Side-chain swaps in a minibinder for a bacterial GAF domain

The starting design is a 65-residue helical minibinder that lays its second helix against a bacterial GAF domain-containing protein. Nothing here has been made or assayed: structures and outcomes alike are computed.

Target: MSAPIHRLSVDELVPMVRSVLQTETDMIANMANIAALLFETLPQINWAGFYLWKEADRQLVLGPFQGRLACTRIPLGRGVCGTVAQNRETLVVPDVHAFPGHIACDAASESEIVLPVVARGALVGVLDIDSPVKDRFSDADRTRLKEVVSLLVATLEG

Starting design: QKLSEEETRERAEEIVRKAVKAIAENNIDFITYMYNSFLDQGLPLEFYKEHKEEFKKYFEEVKAQ

Backbone model:
Amino acid sequence: MSAPIHRLSVDELVPMVRSVLQTETDMIANMANIAALLFETLPQINWAGFYLWKEADRQLVLGPFQGRLACTRIPLGRGVCGTVAQNRETLVVPDVHAFPGHIACDAASESEIVLPVVARGALVGVLDIDSPVKDRFSDADRTRLKEVVSLLVATLEG
Amino acid sequence: QKLSEEETRERAEEIVRKAVKAIAENNIDFITYMYNSFLDQGLPLEFYKEHKEEFKKYFEEVKAQ
């Protein structure tokens, strides 16, 4: 008799992120808390987390996340995350199976949104959120998530 | 705010005309490109969804040129 029900409204996400980031400056700690808040507040997602950009390797490396085991490294330009890292523009992907070169780290994922994390003109990483439902991510979701990333970036540029 | 249905269609067709180059340069599929272009320009995403076969047909026509 278990039903994983979100206890928090999606409207609480941005205020809670702002509150948590107000007193902590460590990037990894903040990313971990953001992933947890996303996983707690967004309905119908199966993964939320960050990949960190490693310039020397020209690839993303798995950072803090919530969800099942994930790919540990994603080359620049590969998959949704690699494409966002390369282009530095948010992508809302309504159907991951149509995306060229999609990297299926979790077979349950059907749609995805990825946002670049850019601080002081340099790529820091990406925020990646997957859903087992096609067309899960709306313009309202995209706008809200851009604000979450903006709050994180502000702590990095401080 | 508010673009008329005709103005929305005109902007959508402009997006389609640019799609062949943009998709190749950005390694994305047509549907993802249209979604994000609509979102970036503030166009109603439901208009794309209601007319997606028409825009795909237009895309194929542009690509064949």
């Amino acid at each position: 008799m278990s039903a994983p029900i979100h206890r928090l409204s999606v409207d609480e996400l941005v205020p809670m992120v702002r509150s948590v980031l107000q007193t902590e400056t460590d990037m990894i700690a903040n990313m971990a808390n953001i992933a947890a808040l996303l996983f707690e507040t967004l309905p119908q997602i199966n993964w939320a987390g960050f990949y960190l950009w490693k310039e020397a390797d020209r690839q993303l490396v798995l950072g803090p996340f919530q969800g099942r085991l994930a790919c540990t490294r994603i080359p620049l330009g590969r998959g949704v995350c690699g494409t966002v890292a390369q282009n530095r523009e948010t992508l809302v992907v309504p159907d991951v199976h149509a995306f060229p070169g999609h990297i299926a780290c979790d077979a349950a994922s059907e749609s995805e949104i990825v946002l670049p994390v850019v601080a002081r003109g340099a790529l820091v990483g990406v925020l990646d959120i997957d859903s087992p439902v096609k067309d899960r991510f709306s313009d309202a979701d995209r706008t809200r998530l851009k604000e979450v990333v903006s709050l994180l970036v502000a702590t990095l540029e401080g | 705010q508010k673009l008329s249905e005709e103005e929305t269609r005109e902007r959508a067709e402009e997006i389609v005309r640019k799609a062949v180059k943009a998709i190749a340069e950005n390694n994305i599929d047509f549907i993802t490109y249209m979604y994000n272009s609509f979102l970036d320009q503030g166009l109603p995403l439901e208009f794309y969804k209601e007319h997606k076969e028409e825009f795909k047909k237009y895309f194929e026509e542009v690509k064949a040129q």

Binder residues Thr32, Tyr35, Asn36, Leu39 and Asp40 face the target's Leu91–Pro94 stretch and its Asp135, Asp139 and Arg142. The preceding binder loop rests on target Ala98–Pro100, with further contacts from the first and third helices. Each step tests one swap on the working design, the best so far.

Problem 1. What does p.Lys49Tyr, in the binder's third helix, do?

Solution. A large loss of affinity is predicted. Lys49 forms a salt bridge with target Asp135, whereas the tyrosine variant has no reliable docked position. Losing the charge may contribute, as may trading a flexible chain for a bulky ring. Lysine stays.

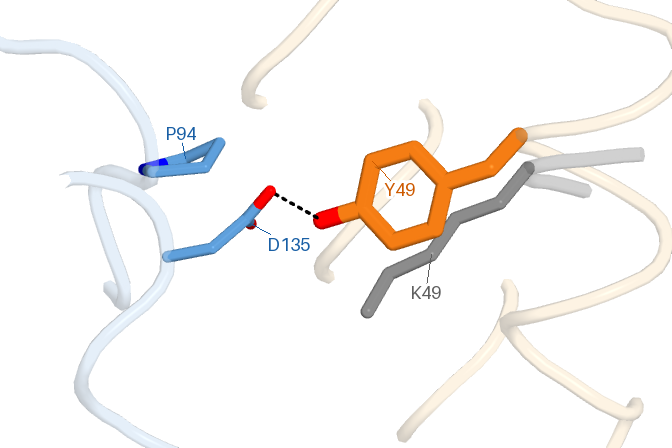
The p.Lys49Tyr swap near target Pro94 and Asp135, with the old side chain gray, the new one orange and target residues blue. Throughout, dashed lines are the polar contacts of just the one model drawn; the text counts only contacts that most of the models share.

Problem 2. How does p.Thr32Met, in the second helix, fare?

Solution. It ranks far lower and is dropped. Binder Thr32 rests against target Val93, and with methionine the model cannot place the binder with confidence. There may be too little room for the longer side chain.

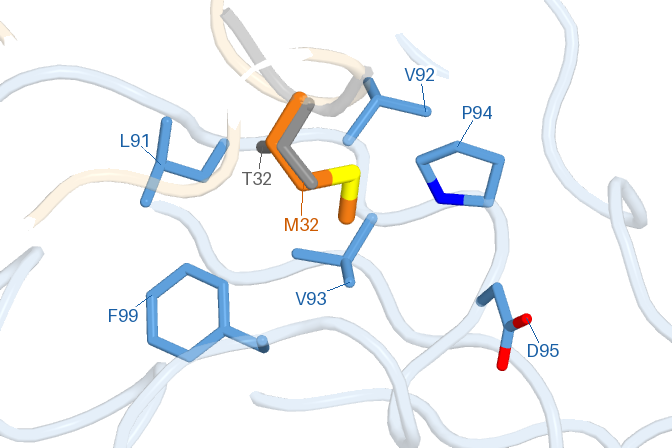
The p.Thr32Met swap, laid onto the earlier pose, beside target Leu91–Asp95 and Phe99.

Problem 3. What follows from p.Thr8Ile, in the first helix?

Solution. This swap is expected to enhance affinity and joins the working design. Neither side chain touches the target consistently, and elsewhere binder Asn27 and Thr32 stop packing on target Pro100 and Val93. The contacts do not explain the gain, though a more hydrophobic residue might steady the binder's own fold.

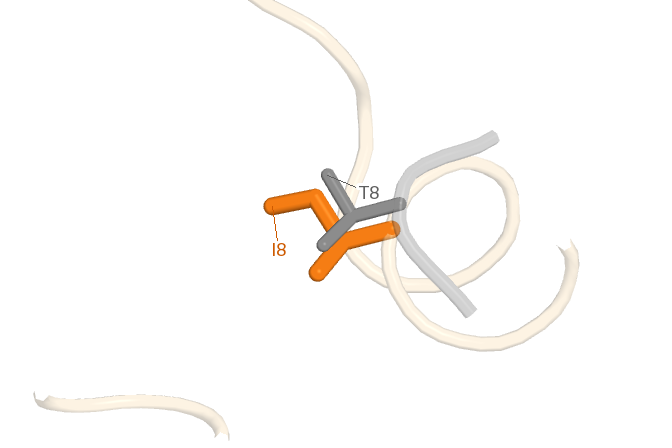
The p.Thr8Ile swap, with no target residue close enough to draw.

Problem 4. What is the effect of p.Leu39Met, in the second helix?

Solution. The modelled interface improves, and Met39 is carried forward. Leucine packs against target Val92, Asp139 and Arg142; methionine keeps these neighbours and also reaches Ser138. Its longer, unbranched chain probably follows this surface better. The binder's backbone hydrogen bond to Arg142 is absent here, but returns in later models with Met39.

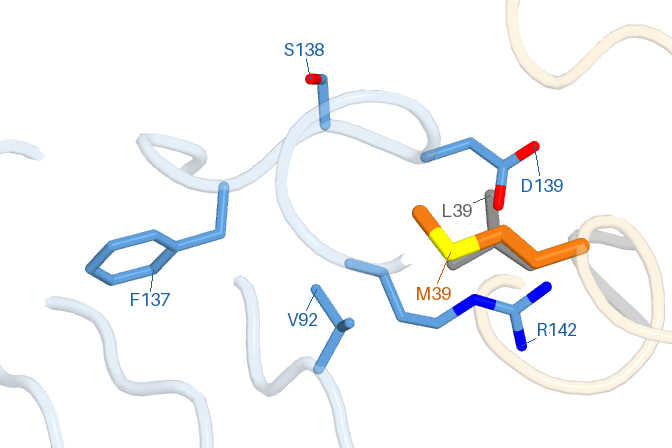
The p.Leu39Met swap among target Val92, Ser138, Asp139 and Arg142.

Problem 5. How does p.Asn36Ile, in the second helix, compare?

Solution. The predicted loss is large, so asparagine stays. Binder Asn36 packs against target Leu91 and Val92 and hydrogen-bonds to the Val92 backbone. Isoleucine's hydrocarbon side chain cannot make that bond, which may be why no dependable pose emerges.

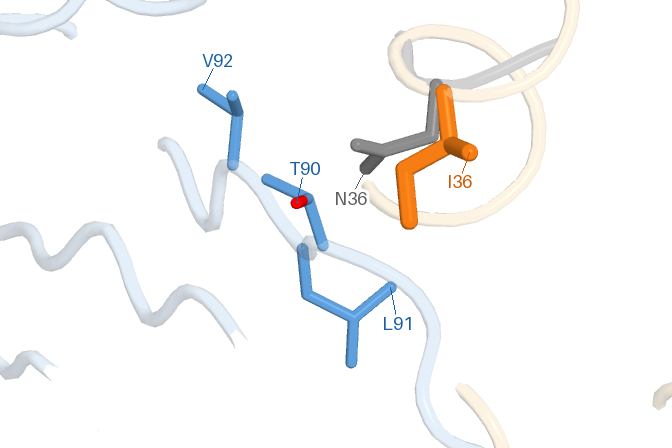
The p.Asn36Ile swap, laid onto the earlier pose, beside target Thr90, Leu91 and Val92.

Problem 6. And p.Asn36Leu?

Solution. This too is expected to reduce affinity sharply and is discarded. Leucine is closer to asparagine in shape, yet the docking is again uncertain. Shape alone apparently cannot replace the hydrogen bond to the target strand.

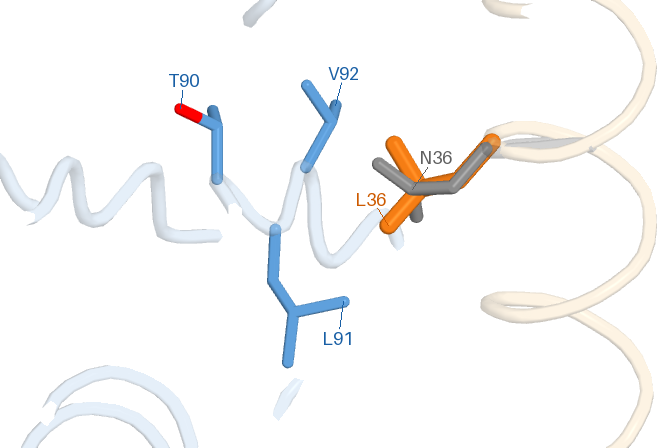
The p.Asn36Leu swap, laid onto the earlier pose, beside target Thr90, Leu91 and Val92.

Problem 7. What about p.Asn36Asp?

Solution. The design ranks far lower, and Asn36 remains. Aspartate matches asparagine's size but is charged and cannot donate a hydrogen bond, and it yields no trustworthy pose either. Together, these swaps suggest that the target's Val92 backbone needs a neutral partner able to donate one.

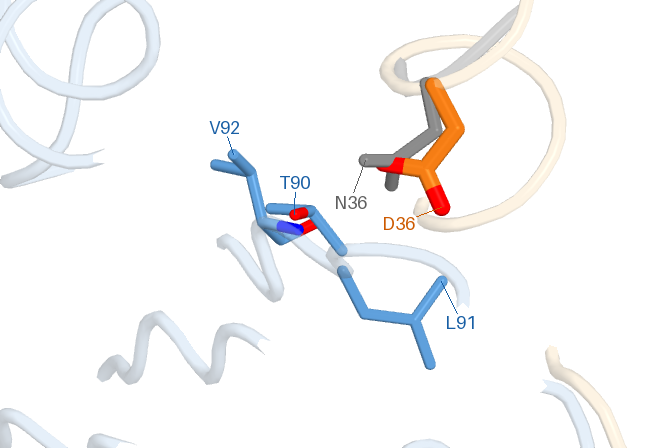
The p.Asn36Asp swap, laid onto the earlier pose, beside target Thr90, Leu91 and Val92.

Problem 8. What does p.Ile31Lys, early in the second helix, bring?

Solution. It brings a predicted gain and is kept. Isoleucine only grazes target Pro94, while lysine lies against that ring and forms a salt bridge with target Asp135. A long hydrocarbon stem with a positive tip seems to suit both neighbours. Meanwhile binder Lys49 loses its own bridge to Asp135, and binder Tyr35 stops packing on that residue.

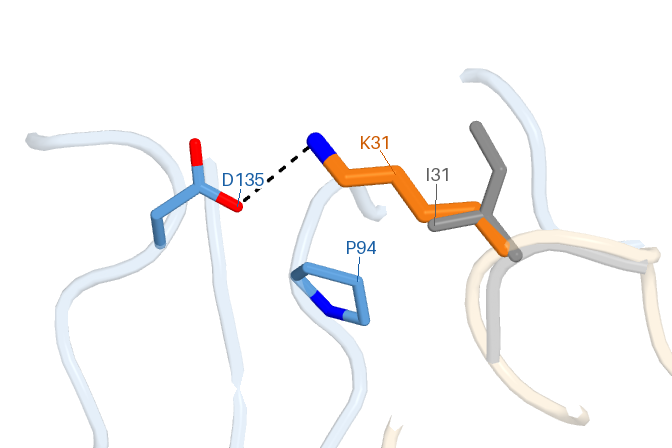
The p.Ile31Lys swap beside target Pro94 and Asp135.

Problem 9. How does p.Tyr35Gln, in the second helix, turn out?

Solution. The modelled interface deteriorates, so tyrosine stays. Like tyrosine, glutamine packs on target Pro94 and hydrogen-bonds to Asp135. Binder Thr32 and Lys49 regain their original contacts, but Met39 slips off target Ser138. The flat aromatic ring may offer a firmer fit against the proline than a flexible chain does.

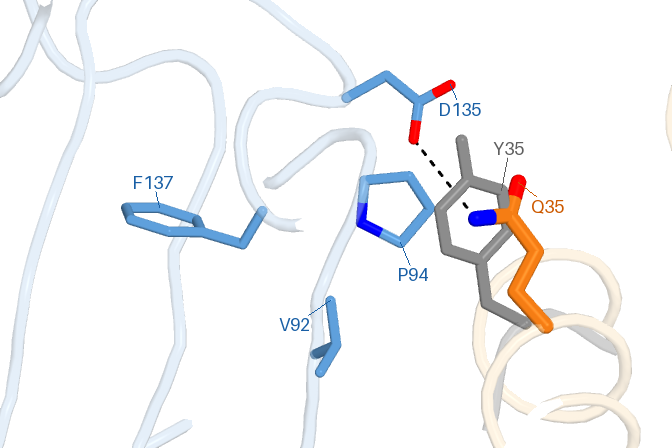
The p.Tyr35Gln swap among target Val92, Pro94, Asp135 and Phe137.

Problem 10. What happens with p.Asn27Lys, in the loop before the second helix?

Solution. Predicted affinity is essentially unchanged, and the swap is not adopted. Either side chain merely brushes target Phe99 and Pro100, which offer no charge for lysine to pair with. Binder Thr32 meets target Val93 again, without evident benefit.

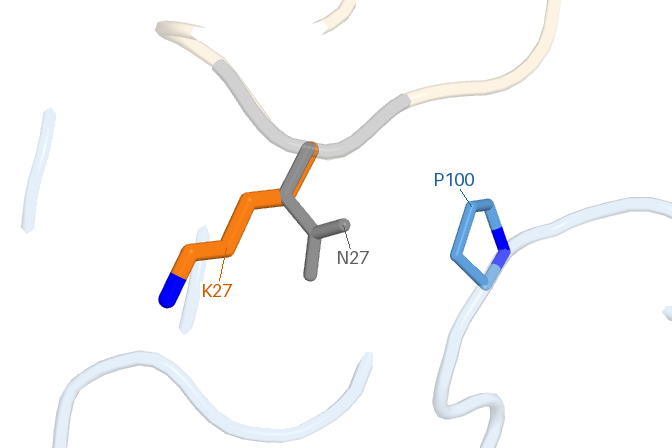
The p.Asn27Lys swap near target Pro100.

Problem 11. What comes of p.Glu61Lys, in the third helix?

Solution. It ranks about level with the working design, which keeps glutamate. Neither residue has a lasting target contact, so the charge reversal probably lies too far away to matter.

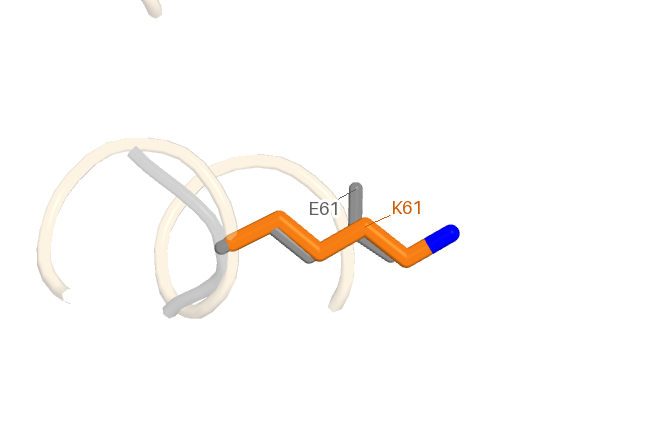
The p.Glu61Lys swap, with no target residue close enough to draw.

Problem 12. How about p.Lys2Pro, near the binder's amino terminus?

Solution. The modelled interface holds steady, and lysine is retained. Neither side chain engages the target, and a terminal loop can plausibly accommodate proline's restricted backbone.

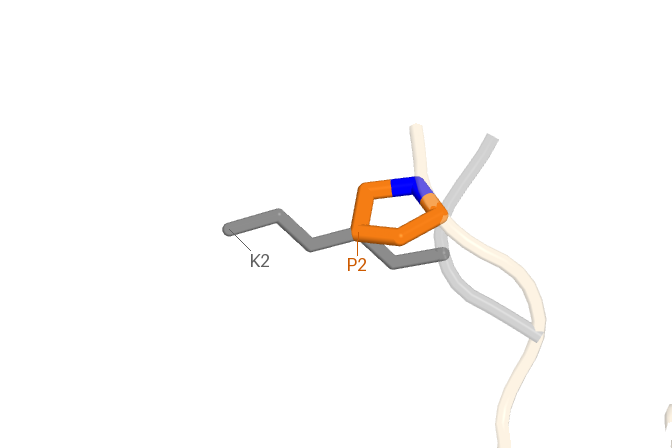
The p.Lys2Pro swap, with no target residue close enough to draw.

Problem 13. What does p.Met39Val do?

Solution. Affinity is expected to fall steeply, so methionine stays. Valine still touches target Asp139 and Arg142, but loses Val92, Ser138 and the backbone hydrogen bond to Arg142. Reach appears to matter: methionine ranks above leucine, and short valine covers the least of this patch.

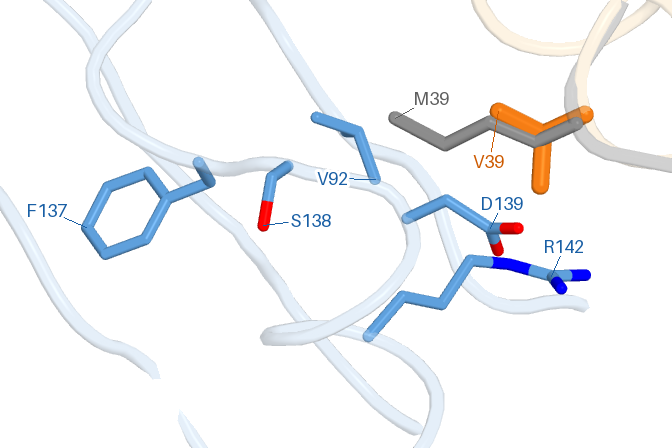
The p.Met39Val swap among target Val92, Ser138, Asp139 and Arg142.

Problem 14. Where does p.Asn26His, at the end of the first helix, rank?

Solution. It ranks about the same and is set aside. Binder Asn26 by now only skims target Thr83 and Asn87, whereas histidine hydrogen-bonds to Asn87. At target Asp135, binder Lys49 takes over the salt bridge from Lys31, and Tyr35 resumes packing. These changes may simply offset one another.

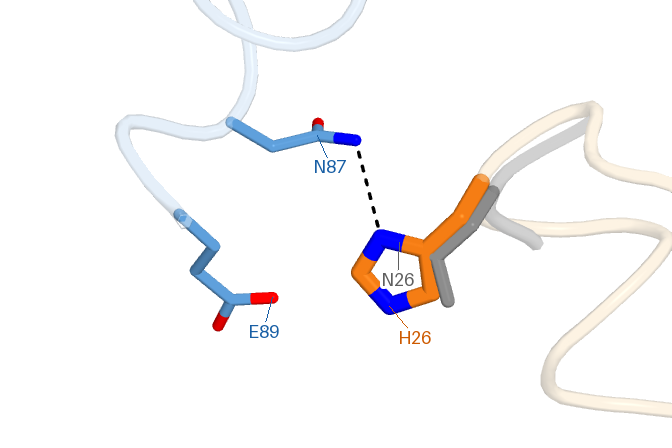
The p.Asn26His swap near target Asn87 and Glu89.

Problem 15. What is the result of p.Tyr35Arg?

Solution. The modelled interface deteriorates markedly, and Tyr35 is kept. Arginine keeps tyrosine's contact with target Pro94, adds Val92, forms a salt bridge with Asp135 and hydrogen-bonds to the Phe137 backbone. Binder Asp29, Thr32 and Lys49 also gain contacts, but Lys31 loses its bridge and Met39 leaves target Ser138. As with glutamine, losing the ring may spoil the fit, and positive charges may now compete for Asp135. Extra contacts need not make a better design.

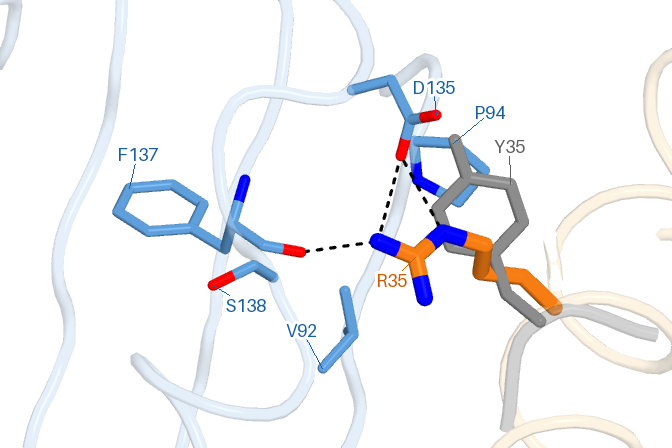
The p.Tyr35Arg swap among target Val92, Pro94, Asp135, Phe137 and Ser138.

Problem 16. What is the effect of p.Lys49Val?

Solution. A large loss is predicted, with no convincing pose, so lysine stays. Binder Lys49 has no stable target contact in the working design, so the contacts do not explain this. Since tyrosine also fares badly here, lysine may support the binder's fold or supply useful charge near target Asp135.

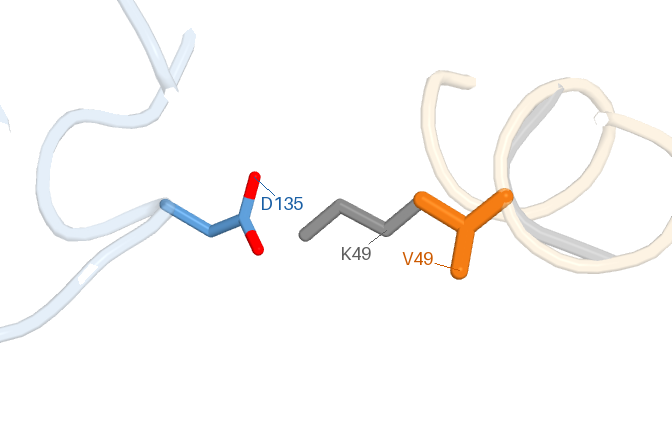
The p.Lys49Val swap, laid onto the earlier pose, near target Asp135.

The best design combines p.Thr8Ile, p.Ile31Lys and p.Leu39Met. It ranks far higher than the start, and its interface is predicted with confidence.

Final design: QKLSEEEIRERAEEIVRKAVKAIAENNIDFKTYMYNSFMDQGLPLEFYKEHKEEFKKYFEEVKAQ

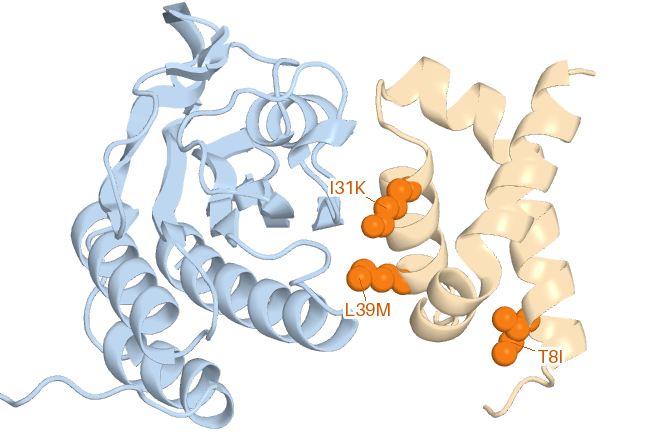
The whole final complex, with the target pale blue, the binder pale orange and side chains that differ from the start as orange spheres.

Against this target, the predictions favor an interface carried by the binder's second helix. Position 36 calls for asparagine's neutral amide against the target's Val92 backbone, and position 39 for a long, flexible hydrophobic chain spanning target Val92 to Arg142. Lys31 and aromatic Tyr35 both pair packing on target Pro94 with a polar bond to Asp135. Binder Asp40 bridges to target Arg142, while Ile28 and Asp29 rest on target Phe99 and Ala98, though these positions are untested.

The predictions also favor Ile8 and Lys49, for reasons the contacts leave open, and are indifferent to the swaps tried at binder positions 2, 26, 27 and 61. They argue against a long side chain at 32, glutamine or arginine at 35, a hydrophobic or acidic residue at 36, a short one at 39, and tyrosine or valine at 49.